Researcher: The target is a histidine kinase from Hyphomicrobiales.

Target sequence: MAQQASMAFASPGGEKSKPSRKRPIDLVHLTRETYGNRALETEILSLFSRQTCGIVDRLLHANTDERVRLAKSLKGSARAVGAFRVAEMAEAIEQAPSDSRKIRDMEPVIDDVRDYIAAITR

Starting nanobody: QVQLQESGGGLVQPGGSLRLSCAASGFLLRLFPMSWVRQAPGEGREWVSSILGGDDTTYYADSVKGRFTIARDNVKNTLYLLMDSLKSDDTAVYYCARSLIPDDYDSWGQGTQVTVSS

Predicted starting complex, target first:
Amino acid sequence: MAQQASMAFASPGGEKSKPSRKRPIDLVHLTRETYGNRALETEILSLFSRQTCGIVDRLLHANTDERVRLAKSLKGSARAVGAFRVAEMAEAIEQAPSDSRKIRDMEPVIDDVRDYIAAITR
Amino acid sequence: QVQLQESGGGLVQPGGSLRLSCAASGFLLRLFPMSWVRQAPGEGREWVSSILGGDDTTYYADSVKGRFTIARDNVKNTLYLLMDSLKSDDTAVYYCARSLIPDDYDSWGQGTQVTVSS
């Protein structure tokens, strides 16, 4: 039973691990990392949304060495913004770069994050 | 306002060393993957090295691996490129660049010239 951000808001908060499964981005984490600077929060969220557009297609067309480089970078950037489910999936891709299914499985998760960012930044 | 300012370039002999700096303002350097990219006269831009946000994993182009070291000082909010064993092929303008995803840079510095005479 998936507990991703696409779960209804009425669903119980099932998973208590970091990252939060209720929201695509842990905003408490982001506020801590940016020392409460709201302009910086908005900037990094917008940049993350823009730069992850098409990332799944880019990963699918990359060789395995490039997939590892991309996945490591995505993992770090996702952790910085508080998109911990994306970071988790990026780590899985890093560990198994030839497994294109893991890459494709990330697309709906990225879409959810980007939709969430759009909602909270306007 | 995001600003990146490179410095430390100059003229060196083959086999010499240089340390480039990139002072960052308007954002927290530790949160962003940062890269050095270079451009030789009449050529396109060539990725040199990156350091990731968070865990500070580093990557290098094959042409510089073992000779260049990327480093970050989060207290000074400054990125460095330590260049050893310089070759004439390393002659270029060196830029620091910000991104969250590799090769998708949203901010660039003005560049610093490195010239290896040969």
């Amino acid at each position: 039973m998936a507990q991703q951000a696409s779960m209804a808001f009425a669903s119980p908060g099932g998973e208590k691990s970091k990252p939060s499964r209720k929201r695509p981005i842990d905003l408490v984490h982001l506020t801590r990392e940016t020392y409460g600077n709201r302009a910086l929060e908005t900037e990094i969220l917008s940049l993350f949304s823009r730069q992850t557009c098409g990332i799944v297609d880019r990963l699918l067309h990359a060789n395995t060495d490039e997939r590892v480089r991309l996945a490591k970078s995505l993992k770090g950037s996702a952790r910085a913004v508080g998109a911990f489910r994306v970071a988790e999936m990026a780590e899985a891709i890093e560990q198994a770069p030839s497994d294109s299914r893991k890459i494709r499985d990330m697309e709906p998760v990225i879409d959810d994050v980007r939709d969430y960012i759009a909602a909270i930044t306007r | 306002q995001v600003q990146l300012q490179e410095s430390g370039g100059g003229l060196v002999q083959p086999g010499g060393s240089l340390r480039l700096s990139c002072a960052a303002s308007g954002f927290l350097l530790r949160l962003f993957p940062m890269s050095w990219v270079r451009q030789a006269p009449g050529e396109g831009r060539e990725w040199v090295s990156s350091i990731l946000g968070g865990d500070d994993t580093t990557y290098y182009a094959d042409s510089v691996k073992g000779r260049f070291t990327i480093a970050r000082d989060n207290v000074k909010n400054t990125l460095y490129l330590l260049m050893d064993s310089l070759k004439s092929d390393d002659t270029a303008v060196y830029y620091c660049a910000r991104s969250l995803i590799p090769d998708d840079y949203d901010s660039w510095g003005q560049g610093t010239q490195v010239t290896v005479s040969s």

Modeller: All structures and binding effects here are predicted by computation, not measured in experiments.

Researcher: Numbering sequentially along each chain, what does the binder's Arg30 to Met do in CDR1?

Modeller: It is predicted to be strongly deleterious. Arg30 forms a salt bridge with target Glu33 and hydrogen bonds to that residue's backbone and to target Tyr35. Methionine has neither the charge nor the side-chain donors, which may be why the variant cannot be placed reliably on the target.

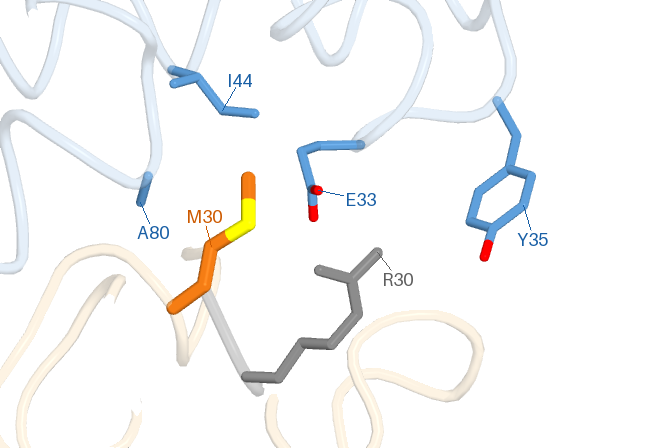
Arg30 to Met, with the old side chain gray, the new one orange, and target Glu33, Tyr35, Ile44 and Ala80 blue. Each close-up shows one of several predicted models, with close polar atoms joined by dashes; the discussion ignores those that don't recur across predictions.

Researcher: What about Asp56 to Gly in CDR2?

Modeller: This variant is expected to be a stronger binder and becomes the parent. Neither residue touches the target consistently. Binder Pro102 gains packing against target Arg69, but the contacts offer no direct explanation for the improvement.

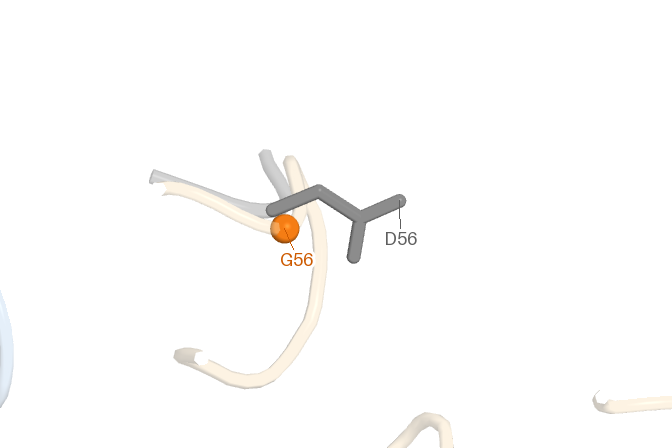
Asp56 to Gly, with no target residue near enough to draw.

Researcher: And Leu28 to Tyr in CDR1?

Modeller: The mutation is predicted to be beneficial, so it joins Gly56 in the parent. Tyrosine keeps leucine's packing against target Tyr35 and Leu40 and also reaches Thr34. That wider coverage may outweigh the contacts that binder Leu31 and Leu100 lose with target Ile44.

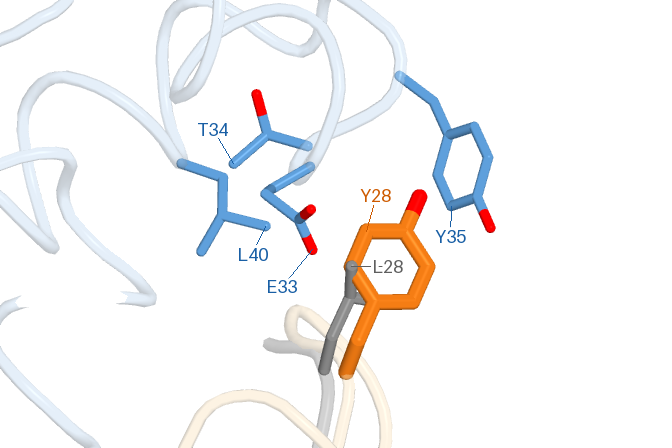
Leu28 to Tyr beside target Glu33, Thr34, Tyr35 and Leu40.

Researcher: How does Leu31 to Tyr fare in the same loop?

Modeller: It is expected to give a much weaker binder. Leu31 rests against target Glu33 and Ala80, whereas the variant has no dependable binding arrangement. The space that holds leucine may be too tight for an aromatic ring.

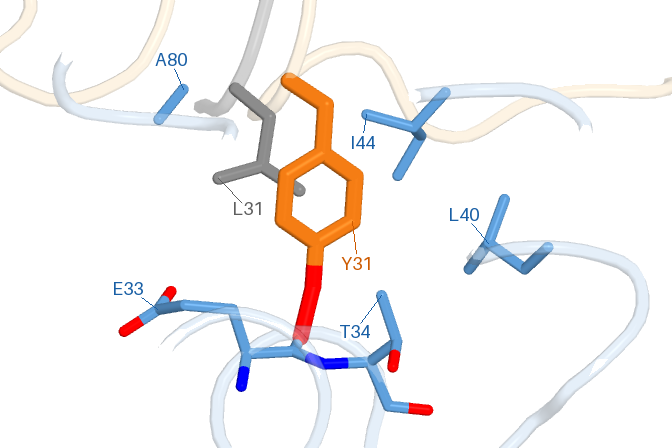
Leu31 to Tyr with target Glu33, Thr34, Leu40, Ile44 and Ala80.

Researcher: What happens with Phe32 to Trp, also in CDR1?

Modeller: That is predicted to be highly deleterious. Phe32 lies against Ile44 and Leu47, a hydrophobic patch on a target helix. With tryptophan, the complex becomes uncertain, perhaps because the larger ring system fits poorly despite being aromatic.

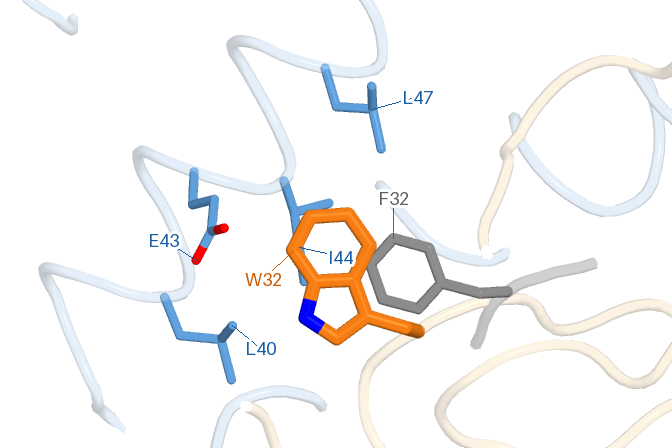
Phe32 to Trp near target Leu40, Glu43, Ile44 and Leu47.

Researcher: What does Arg30 to Lys do?

Modeller: The variant is expected to be a weaker binder. Lysine hydrogen bonds to target Tyr35 but loses both the salt bridge and the backbone hydrogen bond to Glu33. Binder Tyr59 gains contact with target Lys72. Positive charge alone seems insufficient here, and arginine's reach and multiple donors probably matter.

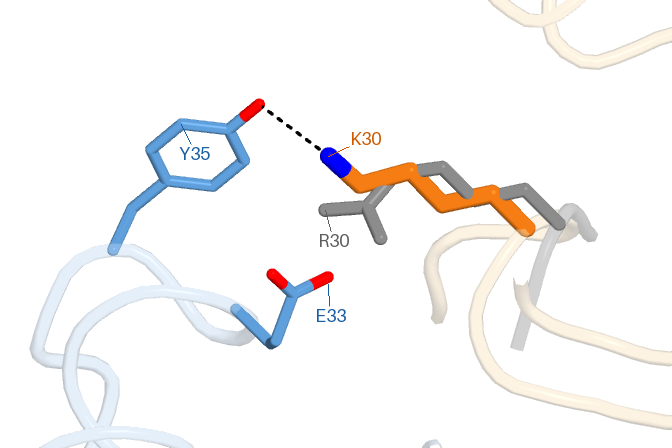
Arg30 to Lys beside target Glu33 and Tyr35.

Researcher: In CDR3, what about Asp103 to Gly?

Modeller: It is predicted to be deleterious. Asp103 forms salt bridges with target Arg58 and Arg69 while sitting near the like-charged Glu66. Glycine keeps no lasting contact. Binder Leu100 also loses its backbone hydrogen bond to target Ser73, and binder Pro102 its packing against target Leu70. These losses apparently outweigh any relief from repulsion.

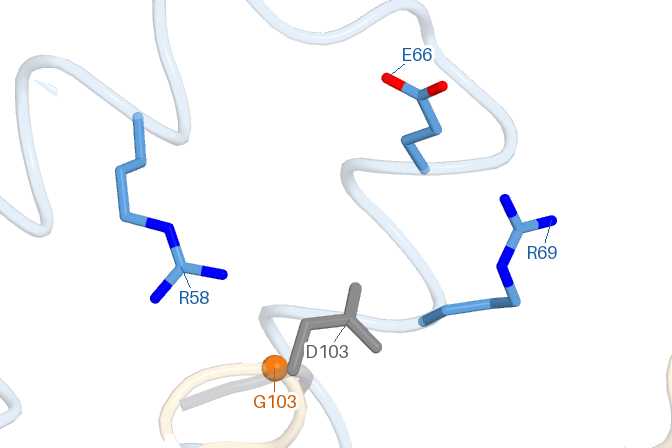
Asp103 to Gly with target Arg58, Glu66 and Arg69.

Researcher: And Arg98 to Tyr in that loop?

Modeller: A much weaker binder is expected. Arg98 makes a salt bridge with target Glu43, which neutral tyrosine cannot reproduce, and no convincing complex emerges for the variant.

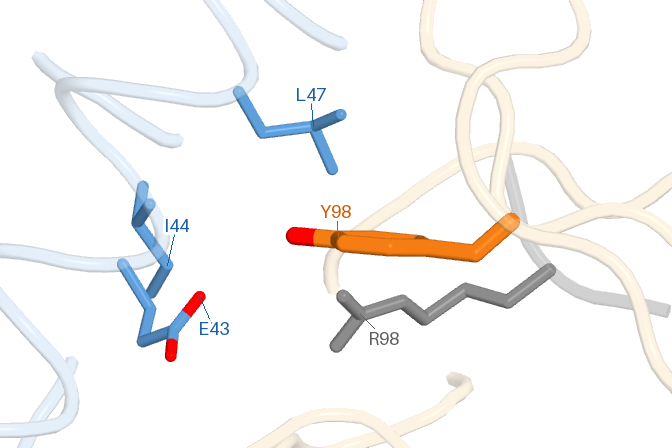
Arg98 to Tyr near target Glu43, Ile44 and Leu47.

Researcher: How does Arg98 to Phe compare with the parent?

Modeller: It too is predicted to be strongly deleterious, with the binder's placement unresolved. Both rings remove the positive partner of target Glu43, suggesting that the charge pair matters, though poor ring fit could also contribute.

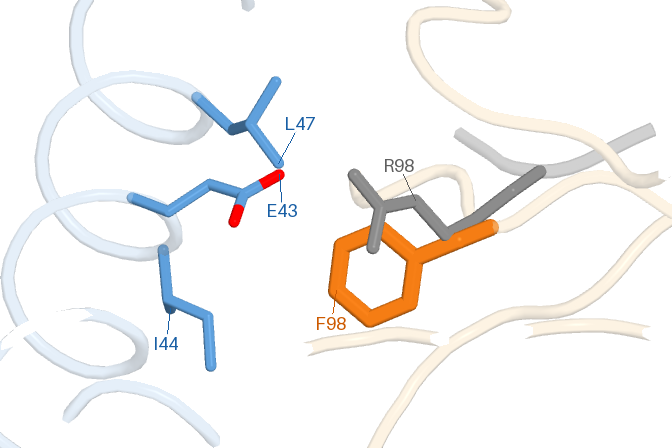
Arg98 to Phe near target Glu43, Ile44 and Leu47.

Researcher: What comes of Leu52 to Trp in CDR2?

Modeller: This is expected to be a far weaker binder. Leucine packs against target Lys72 and Ser73, and tryptophan adds Arg69. Binder Arg30 and framework Trp47 gain packing with target Tyr35 and Arg69 respectively, while binder Thr57 loses target Lys72. The contacts do not explain so large a drop, though the extra bulk may strain the fit.

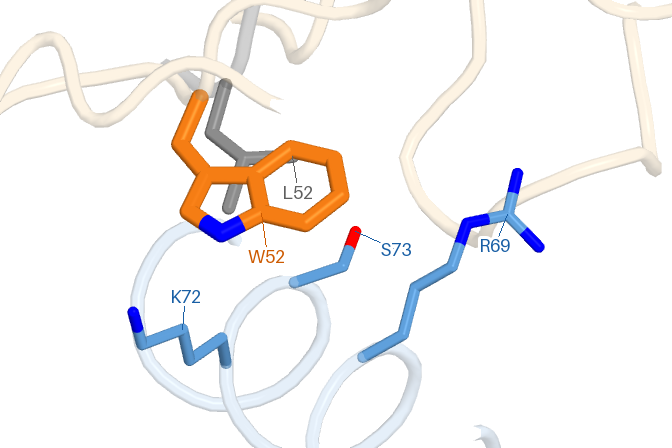
Leu52 to Trp beside target Arg69, Lys72 and Ser73.

Researcher: Back in CDR1, what about Phe32 to Arg?

Modeller: The mutation is predicted to be severely deleterious. The ring that meets target Ile44 and Leu47 is gone, and no trustworthy binding mode remains. A charged group probably suits this hydrophobic patch poorly. Together with the tryptophan result, this suggests that both size and chemistry count.

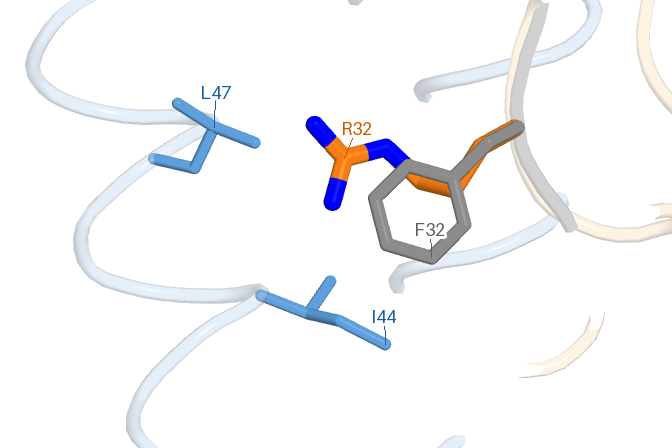
Phe32 to Arg, laid onto the parent's pose, with target Ile44 and Leu47.

Researcher: And Leu100 to Asn in CDR3?

Modeller: That variant is expected to be a much weaker binder. Leu100 nestles against target Leu47, Phe48 and Ser77, and its backbone hydrogen bonds to Gln51, Ser73 and Ser77. With asparagine, the binder cannot be positioned confidently. Burying a polar amide there is probably costly, even though its size resembles leucine's.

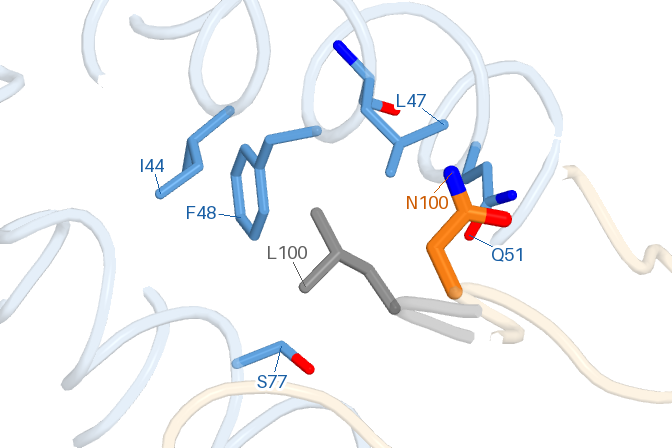
Leu100 to Asn, laid onto the parent's pose, with target Ile44, Leu47, Phe48, Gln51 and Ser77.

Researcher: What does Arg30 to Met do now that the parent carries Tyr28 and Gly56?

Modeller: Again it is predicted to be strongly deleterious. Arginine's bonds to target Glu33 disappear, and methionine finds no stable partner. Binder Thr57 also loses target Lys72, and binder Leu100 its backbone hydrogen bond to target Ser73. The apparent need for arginine persists in this background.

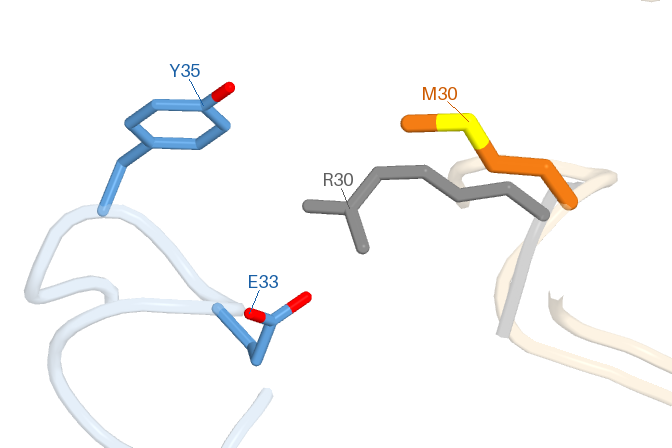
Arg30 to Met beside target Glu33 and Tyr35.

Researcher: How about Tyr28 to Ala?

Modeller: The result is expected to be a far weaker binder. Tyrosine covers target Thr34, Tyr35 and Leu40, while alanine holds none of them steadily. A methyl group is probably too short to reach this patch.

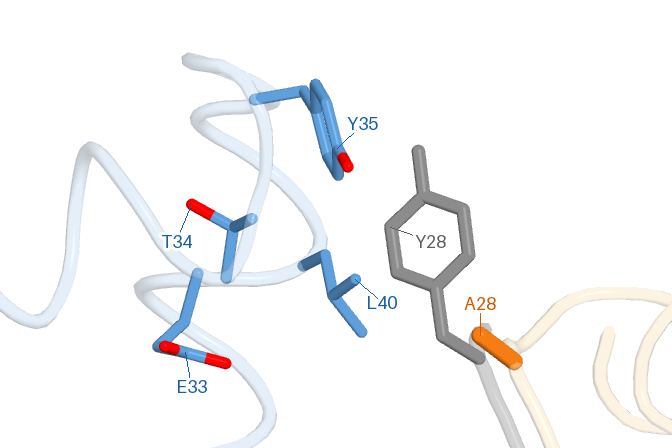
Tyr28 to Ala with target Glu33, Thr34, Tyr35 and Leu40.

Researcher: What happens with Pro102 to Ile in CDR3?

Modeller: It is predicted to be highly beneficial and is carried into the parent. Isoleucine retains the packing against target Leu70 and Ser73, while the backbone hydrogen bond switches from target Arg58 to Ser73. Binder Leu100 loses its own bond to Ser73, and binder Asp103 loses both its salt bridge with target Arg58 and its proximity to Glu66. Unlike proline, isoleucine has a backbone NH to donate, which may help the loop settle against the helix.

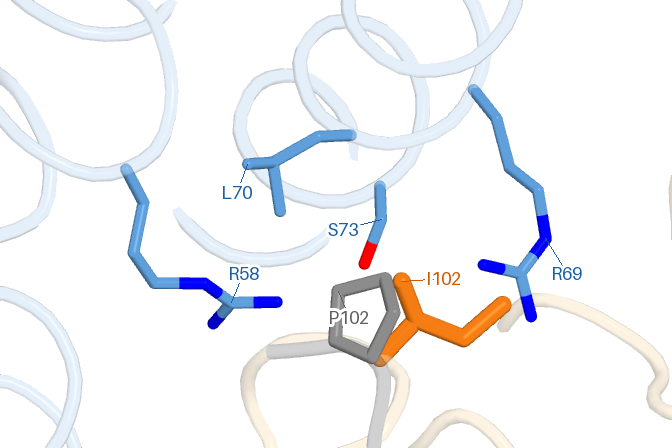
Pro102 to Ile among target Arg58, Arg69, Leu70 and Ser73.

Researcher: And Tyr28 to Met?

Modeller: This one is predicted to be about neutral, and the parent keeps tyrosine. Methionine touches target Thr34 and Tyr35 but not Leu40. Reaching Thr34 and Tyr35 together may therefore matter more than having a ring.

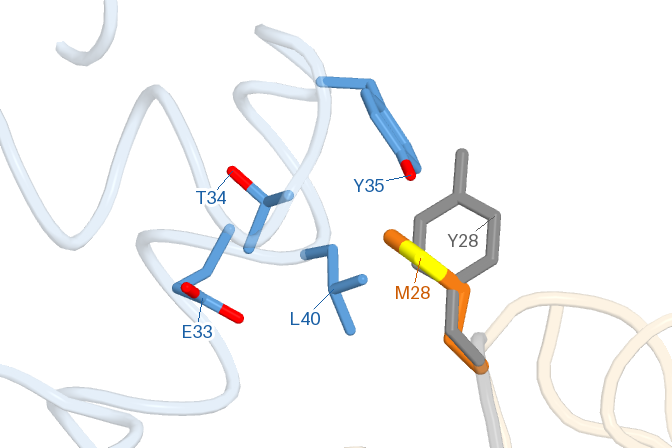
Tyr28 to Met with target Glu33, Thr34, Tyr35 and Leu40.

Researcher: What does Leu52 to Asp do in CDR2?

Modeller: It is expected to make a much weaker binder. Leucine's packing against target Lys72 and Ser73 shrinks to a glancing contact with Lys72, and binder Asp103 loses its salt bridge to target Arg69. Binder Arg30, Phe32 and Tyr59 gain contacts with target Tyr35, Leu47 and Lys72 respectively, apparently without compensating. Despite the nearby lysine, this position seems to prefer a medium-sized hydrophobic residue to an acid.

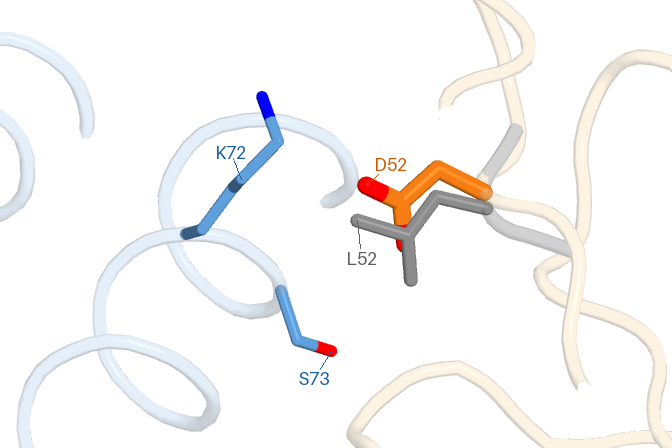
Leu52 to Asp beside target Lys72 and Ser73.

Researcher: Which design is best overall?

Modeller: The one combining Leu28 to Tyr, Asp56 to Gly and Pro102 to Ile. It is expected to be a much stronger binder than the starting nanobody, and its interface is modelled with confidence.

Final sequence: QVQLQESGGGLVQPGGSLRLSCAASGFYLRLFPMSWVRQAPGEGREWVSSILGGDGTTYYADSVKGRFTIARDNVKNTLYLLMDSLKSDDTAVYYCARSLIIDDYDSWGQGTQVTVSS

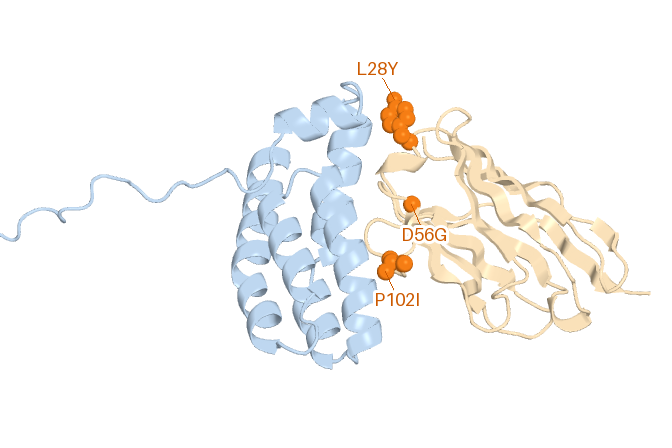
The final complex, with the target pale blue, the binder pale orange and the side chains that differ from the start as orange spheres.

Researcher: What does this target want from a binder?

Modeller: The predictions favor well-fitted hydrophobic side chains flanked by specific charge pairs. In CDR1, that means a long side chain such as Tyr or Met at 28 for target Thr34 and Tyr35, Arg30 for target Glu33, and Leu31 and Phe32 for packing. In CDR2, they favor Leu52 against target Lys72 and Ser73, and Gly over Asp at 56 for reasons that remain unclear.

In CDR3, they favor Leu100 against target Leu47 and Phe48, and Ile102 against target Leu70 and Ser73. Binder Arg98 and Asp103 supply the opposite charges for target Glu43 and Arg69. The backbones of binder Ile101 and Asp104 also bond to target Gln51, though no variant tests those positions.

The predictions argue against larger rings at binder positions 31, 32 and 52, polar or charged replacements at 32, 52 and 100, and a very short side chain at 28. They also disfavor giving up the charges at 30, 98 and 103, or even exchanging Arg30 for lysine.